# Fitting a nanobody to an archaeal helix-turn-helix protein

A tyrosine sits on a helix of this target, offering a broad ring for a binder to rest against. The protein is an HTH domain-containing protein from a Candidatus Bathyarchaeota archaeon, and the sequence may be just one domain of it.

The target: MYILRLSDLEKYILRTLSSSDKPLTCIEIARKLGIDGRKIAGKLRALKRLNYVIESDKKYSITHRGRDALLDL

The starting nanobody: QVQLVESGGGLVQAGGSLRLSCAASGSGIIILPGGWYRQAPGKQRELVATINVLGGAKYADSVKGRFTISRDNAKNTVYLQMNSLKPEDTAVYYCRHNIISGGPFGSYWGQGTQVTVSS

Numbering runs sequentially along each chain, without an antibody scheme. The tyrosine is the target's Y12, and the site includes nearby R15, T16 and S19, helical K32 and L33, and loop residues G34 and I35. Nothing here is measured in a lab: structures and outcomes alike are computed.

Each variant is built from, and compared with, the best design so far, called the template. Edits are always on the nanobody, and the residues they contact are the target's.

## What do I30Y, I100W and F105N do together?

I30 in CDR1 rests against Y12 and R15, while in CDR3, I100 touches R15 and F105 touches K32. The variant ranks lower, with no reliable placement on the target. The new rings may crowd R15, but the three edits can't be separated.

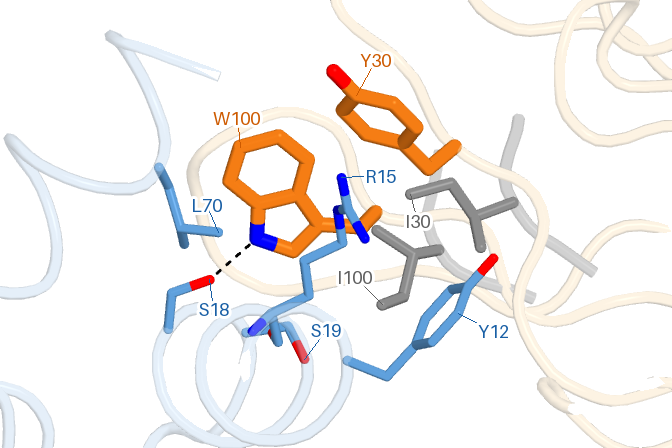
I100W and I30Y near the target's Y12, R15 and S19, with old side chains gray, new ones orange and target residues blue. Only one of the repeated predictions is pictured each time, with dashes for its possible hydrogen bonds; the description keeps to bonds found in a majority of the models.

## How does I100G fare?

This edit removes the side chain that leans on R15. Predicted binding is reduced, and the pose becomes uncertain. Glycine offers less surface and more flexibility, either of which could unsettle CDR3.

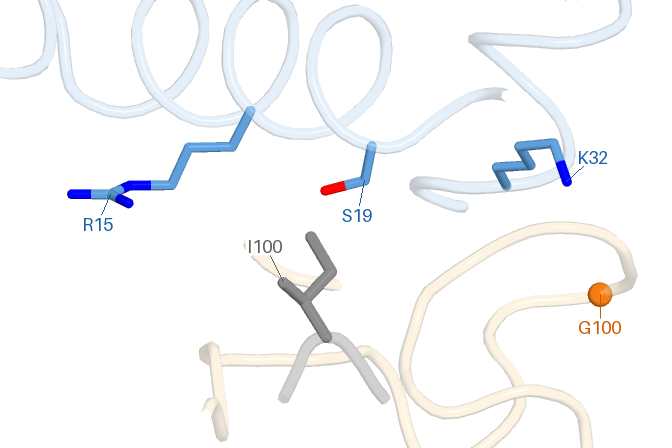
I100G, overlaid on the template's pose, near the target's R15, S19 and K32.

## What follows from L32Y and P104V?

L32 in CDR1 grazes Y12, K32 and L33, and P104 in CDR3 grazes S19. The pair ranks better and becomes the template.

The nanobody's Y32 lies against Y12 and L33 and hydrogen bonds to T16 and the backbone of Y12. V104 makes no lasting contact, but the backbone of neighboring G103 gains a hydrogen bond to S19. Either edit could be responsible.

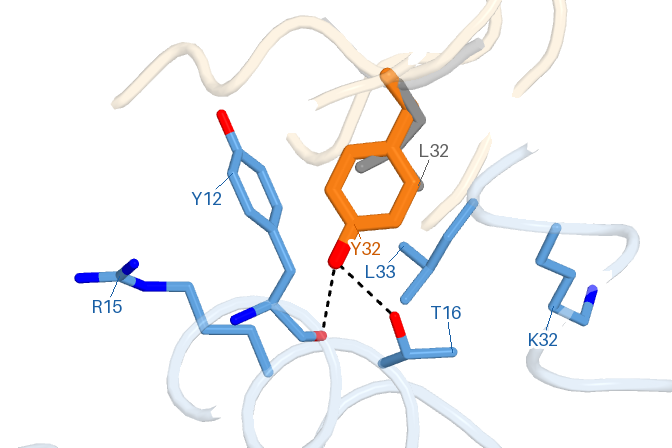
L32Y among the target's Y12, T16, K32 and L33.

## What about I30F, N52D and V53T?

I30 touches R15. In CDR2, N52 meets G34 and I35 and hydrogen bonds to the G34 backbone. V53 nestles among Y12, L33 and I35, with a backbone-to-backbone hydrogen bond to L33.

The variant ranks far lower and has no dependable pose. New polarity against a greasy patch is a plausible cause, though the larger F30 could also matter.

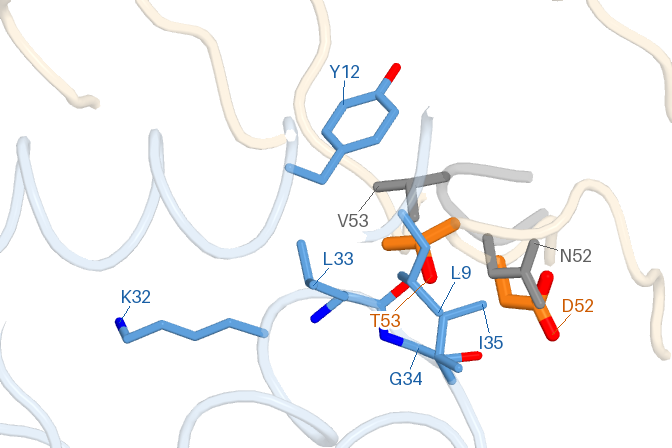
V53T and N52D, overlaid on the template's pose, near the target's Y12, L33, G34 and I35.

## Where does Y32L lead?

Restoring leucine removes the tyrosine's contacts with Y12, T16 and L33, including both hydrogen bonds. Predicted binding is improved, and this becomes the template.

L32 only brushes K32 and L33, and I100 loses touch with R15, so the contacts don't explain the gain. The template now differs from the start only by P104V, which therefore earns the credit for the earlier improvement.

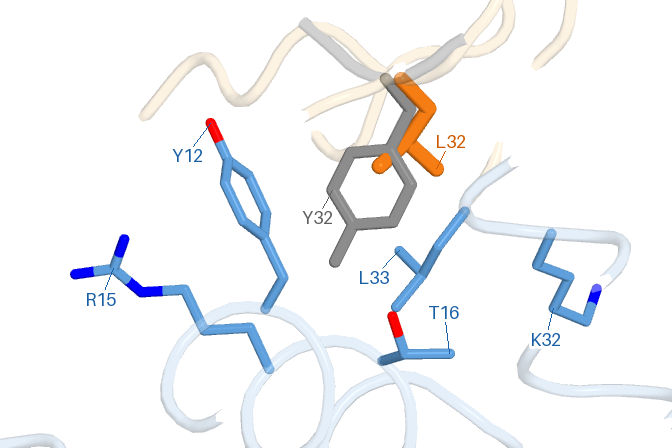
Y32L beside the target's Y12, T16, K32 and L33.

## How do L54F, G103R and F105I compare?

L54 in CDR2 contacts L9, Y12 and I35. G103 has its backbone bond to S19, and F105 lies across T16, S19 and K32. The combination is predicted to be strongly deleterious, and its placement is unclear. Added bulk at 54 or 103 may be hard to accommodate.

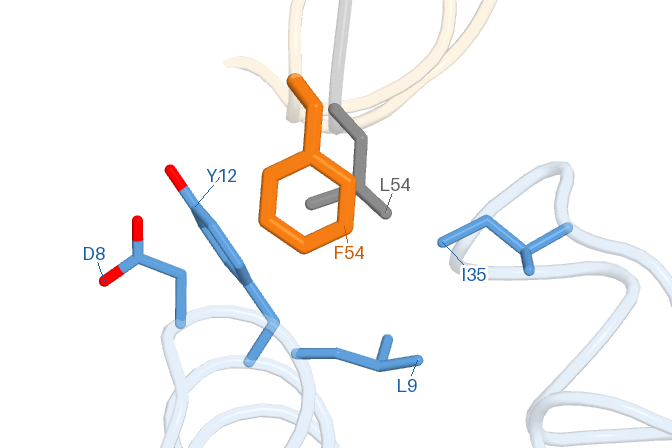
L54F near the target's D8, L9, Y12 and I35.

## What happens with I30L, L54N and G103Y?

I30 now touches both Y12 and R15, L54 covers L9, Y12 and I35, and G103 bonds to S19. This variant ranks much worse, without a trustworthy pose. Asparagine is a poor chemical match for L54's nonpolar neighbors, but the other edits may contribute.

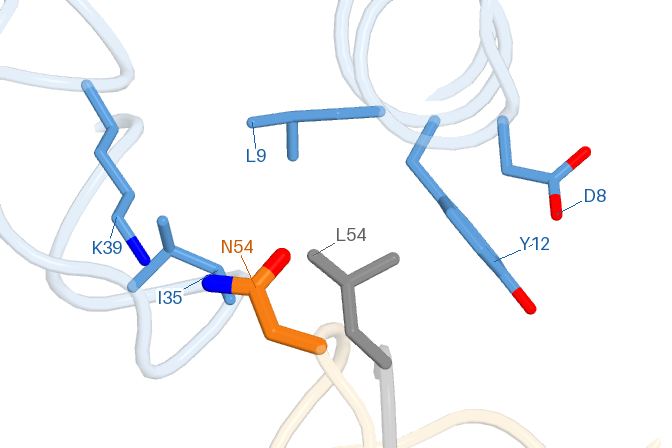
L54N, overlaid on the template's pose, near the target's L9, Y12 and I35.

## What does V53E do alone?

The valine sits among Y12, L33 and I35 while its backbone pairs with L33. Predicted binding is sharply reduced, and no clear pose emerges. Here the effect belongs to one position. The hollow probably suits a compact hydrophobic side chain, and glutamate is both longer and charged.

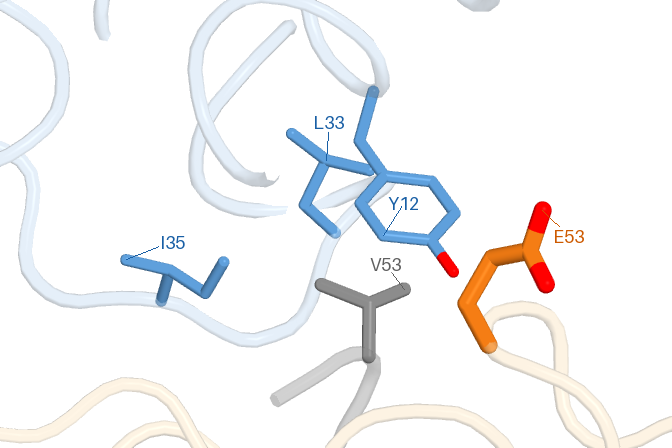
V53E among the target's Y12, L33 and I35.

## And N52L, V53W and F105K?

N52 touches and hydrogen bonds to G34, V53 occupies its hollow, and F105 spans T16, S19 and K32. The result ranks far lower, with the pose unresolved. Tryptophan may be too large, and a lysine near the target's K32 could be repelled, but neither is tested alone.

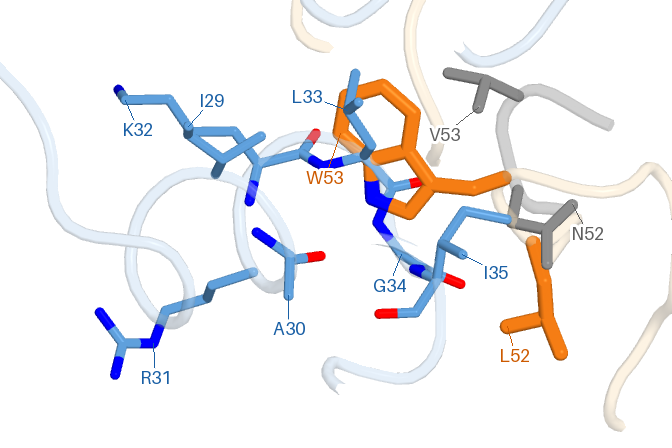
V53W and N52L, overlaid on the template's pose, near the target's K32, L33, G34 and I35.

## How are I30L and V53I received?

Both edits keep aliphatic side chains, where I30 meets Y12 and R15 and V53 meets Y12, L33 and I35. Predicted binding is greatly reduced, and the nanobody has no convincing placement. Since the chemistry is nearly the same, shape probably matters at one or both positions.

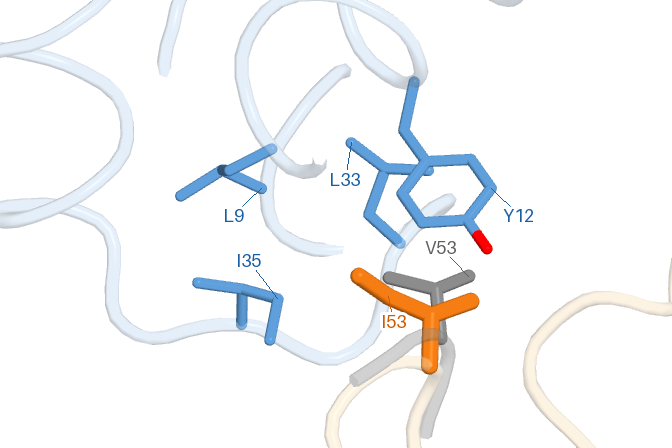
V53I near the target's L9, Y12, L33 and I35.

## What comes of I30W and V53Y?

The same two residues, flanking Y12, now become aromatic. The pair is predicted to be strongly deleterious, again with an uncertain pose. Rings can stack on a tyrosine, but these may lack the room.

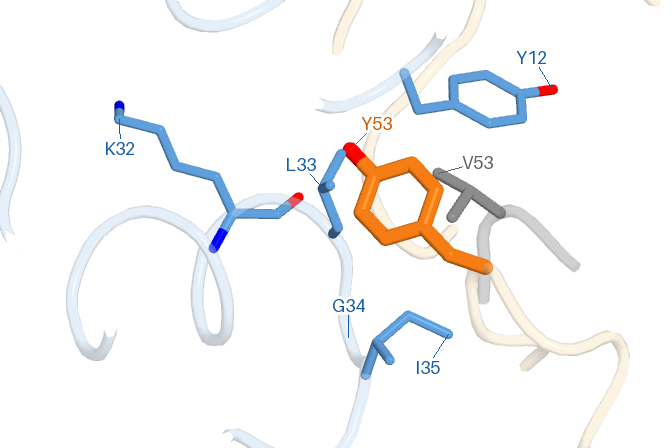
V53Y, overlaid on the template's pose, near the target's Y12, L33 and I35.

## What is the effect of N52M and G103A?

N52 hydrogen bonds to the backbone of G34, and G103 uses its own backbone to reach S19. The variant ranks much lower and cannot be placed reliably. Methionine lacks asparagine's polar amide, and alanine restricts the backbone more than glycine does, so either could be the cause.

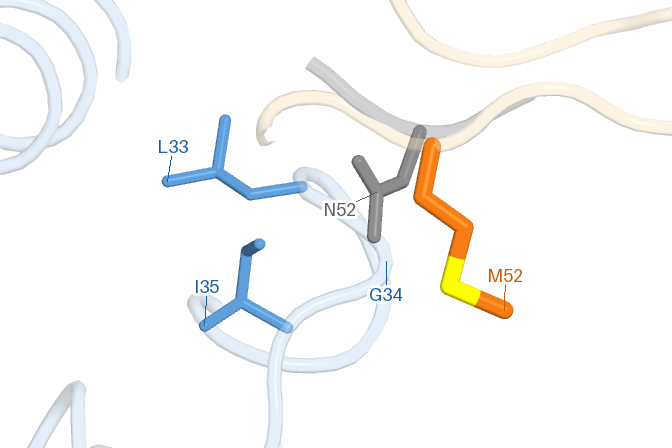
N52M, overlaid on the template's pose, near the target's L33, G34 and I35.

## How do L54N, I100V and G103I perform?

L54 lies against L9, Y12 and I35, while I100 and G103 both meet S19. Predicted binding is heavily reduced, and the pose is in doubt. Every variant that replaces L54 or G103 has ranked far lower, but each carries other edits, leaving the individual costs unknown.

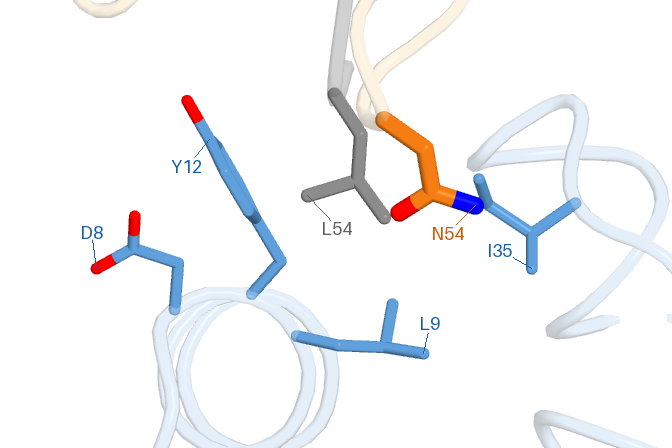
L54N beside the target's L9, Y12 and I35.

## What does F105S change?

Serine replaces the ring that spans T16, S19 and K32. The edit is predicted to be roughly neutral, and the template stays.

S105 only skims S19. L54 also loses L9, and G103 loses its bond to S19. Apparently neither the ring nor those contacts are essential in this template.

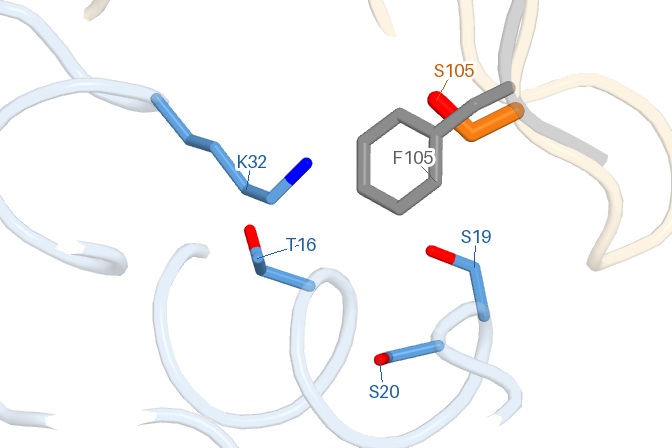
F105S near the target's T16, S19, S20 and K32.

## Does N98E matter?

N98 in CDR3 has no consistent contact with the target. The variant ranks higher and becomes the template. E98 has none either, so contacts offer no explanation. Its negative charge might complement a site bearing R15 and K32 from a distance.

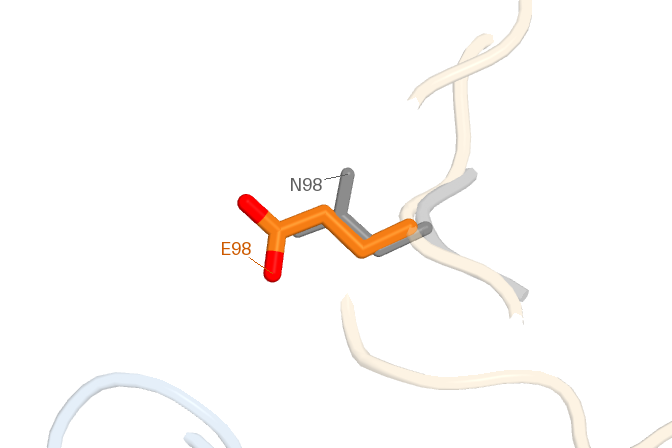
N98E, with no target residue close enough to be drawn.

## How does I100M rank?

I100 rests on S19 in this template. With methionine, the design ranks worse, even though M100 reaches R15 and T16 as well as S19. Since glycine also ranks lower here, isoleucine's branched, fairly rigid shape may matter more than reach.

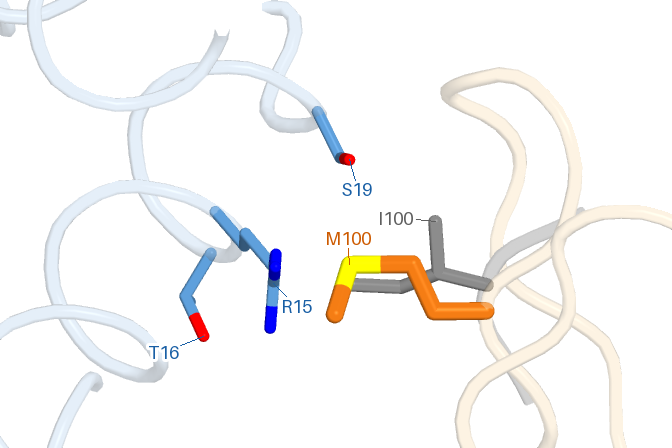
I100M against the target's R15, T16 and S19.

## What do P33S, V53G and V104I bring?

P33 in CDR1 sits against K32 and L33, V53 fills its hollow, and V104 just grazes S19. The trio ranks far worse, with no settled pose. Emptying the hollow is a likely contributor, though the other edits cloud the picture.

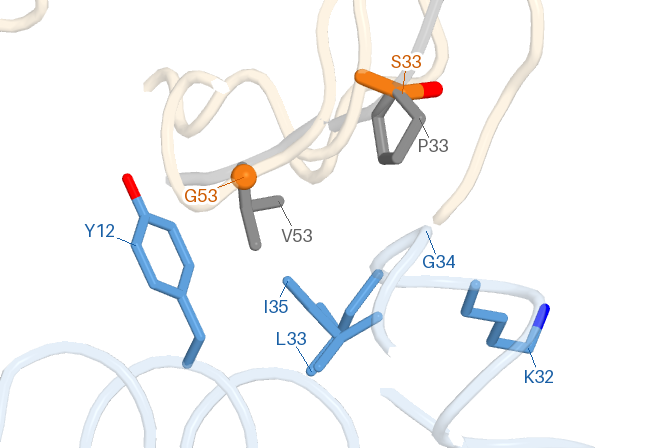
V53G and P33S, overlaid on the template's pose, near the target's Y12, K32, L33 and I35.

## What results from L32G, P33A and V104P?

L32 lightly touches K32 and L33, P33 lies against both, and V104 brushes S19. Predicted binding is improved, and all three edits enter the template.

G32 keeps the light contacts, and P104 makes no steady ones. A33 touches L33 and forms a backbone-to-backbone hydrogen bond with K32, perhaps because alanine has the amide hydrogen that proline lacks. E98 now forms a salt bridge with K32, and I100 trades packing against S19 for a backbone bond to it. The hydrogen bonds from N52 to G34 and from the nanobody's N73 to Y12 disappear. CDR1 may have made room for this rearrangement, but no single edit can take the credit.

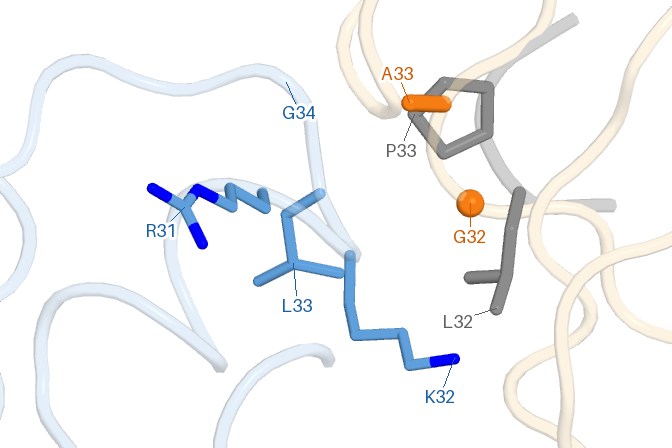
P33A and L32G near the target's K32, L33 and G34.

## What does N52L do alone?

N52 now rests against G34 and I35 without its hydrogen bond. The edit is predicted to be strongly deleterious.

L52 touches the same two residues, but L54 loses I35 and the nanobody's G102 loses a backbone bond to S19. Leucine may shift how the loops sit, although the contacts at 52 don't show why.

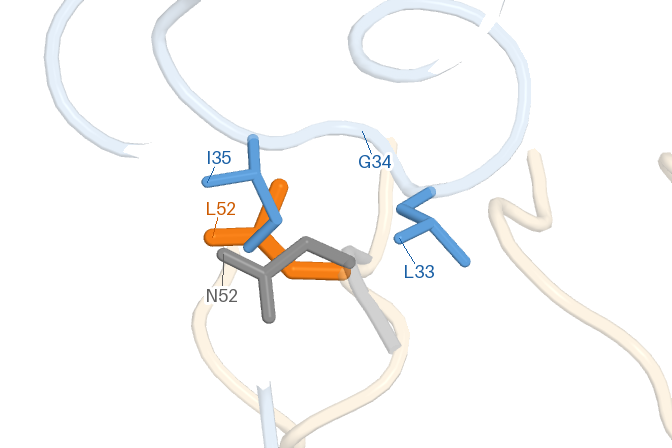
N52L beside the target's L33, G34 and I35.

## What does this target want from a binder?

The best design carries L32G, P33A and N98E, with proline back at 104. It ranks far higher than the start, and its interface is confidently predicted.

Its sequence: QVQLVESGGGLVQAGGSLRLSCAASGSGIIIGAGGWYRQAPGKQRELVATINVLGGAKYADSVKGRFTISRDNAKNTVYLQMNSLKPEDTAVYYCRHEIISGGPFGSYWGQGTQVTVSS

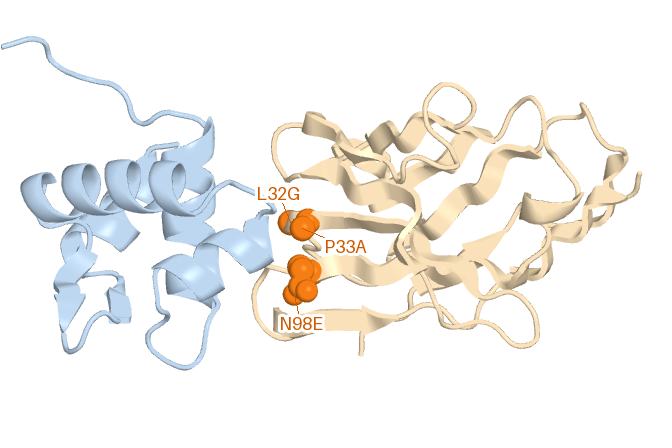
The final complex, with the target pale blue, the nanobody pale orange and side chains that differ from the start as orange spheres.

The predictions favor a compact valine at 53, tucked among the target's Y12, L33 and I35 with its backbone paired to L33. Beside it, they favor asparagine at 52 against G34 and I35. L54 covers Y12 and I35, and I30 meets R15. Both are worth keeping as they are, though neither is ever edited alone.

Around the target's K32, the predictions favor glutamate at 98 and, as part of a combined change, small residues at 32 and 33. Near S19 they favor isoleucine at 100, with the backbones of I100 and G102 supplying hydrogen bonds. F105 covers T16, S19, S20 and K32, but serine does about as well in an earlier template.

The clearest edits to avoid are glutamate at 53, leucine at 52, glycine or methionine at 100, and tyrosine at 32. Replacing G103 also looks risky. Extra contacts alone are a poor guide, since Y32 and M100 both touch more of the target and rank lower than the leucine and isoleucine they are compared with.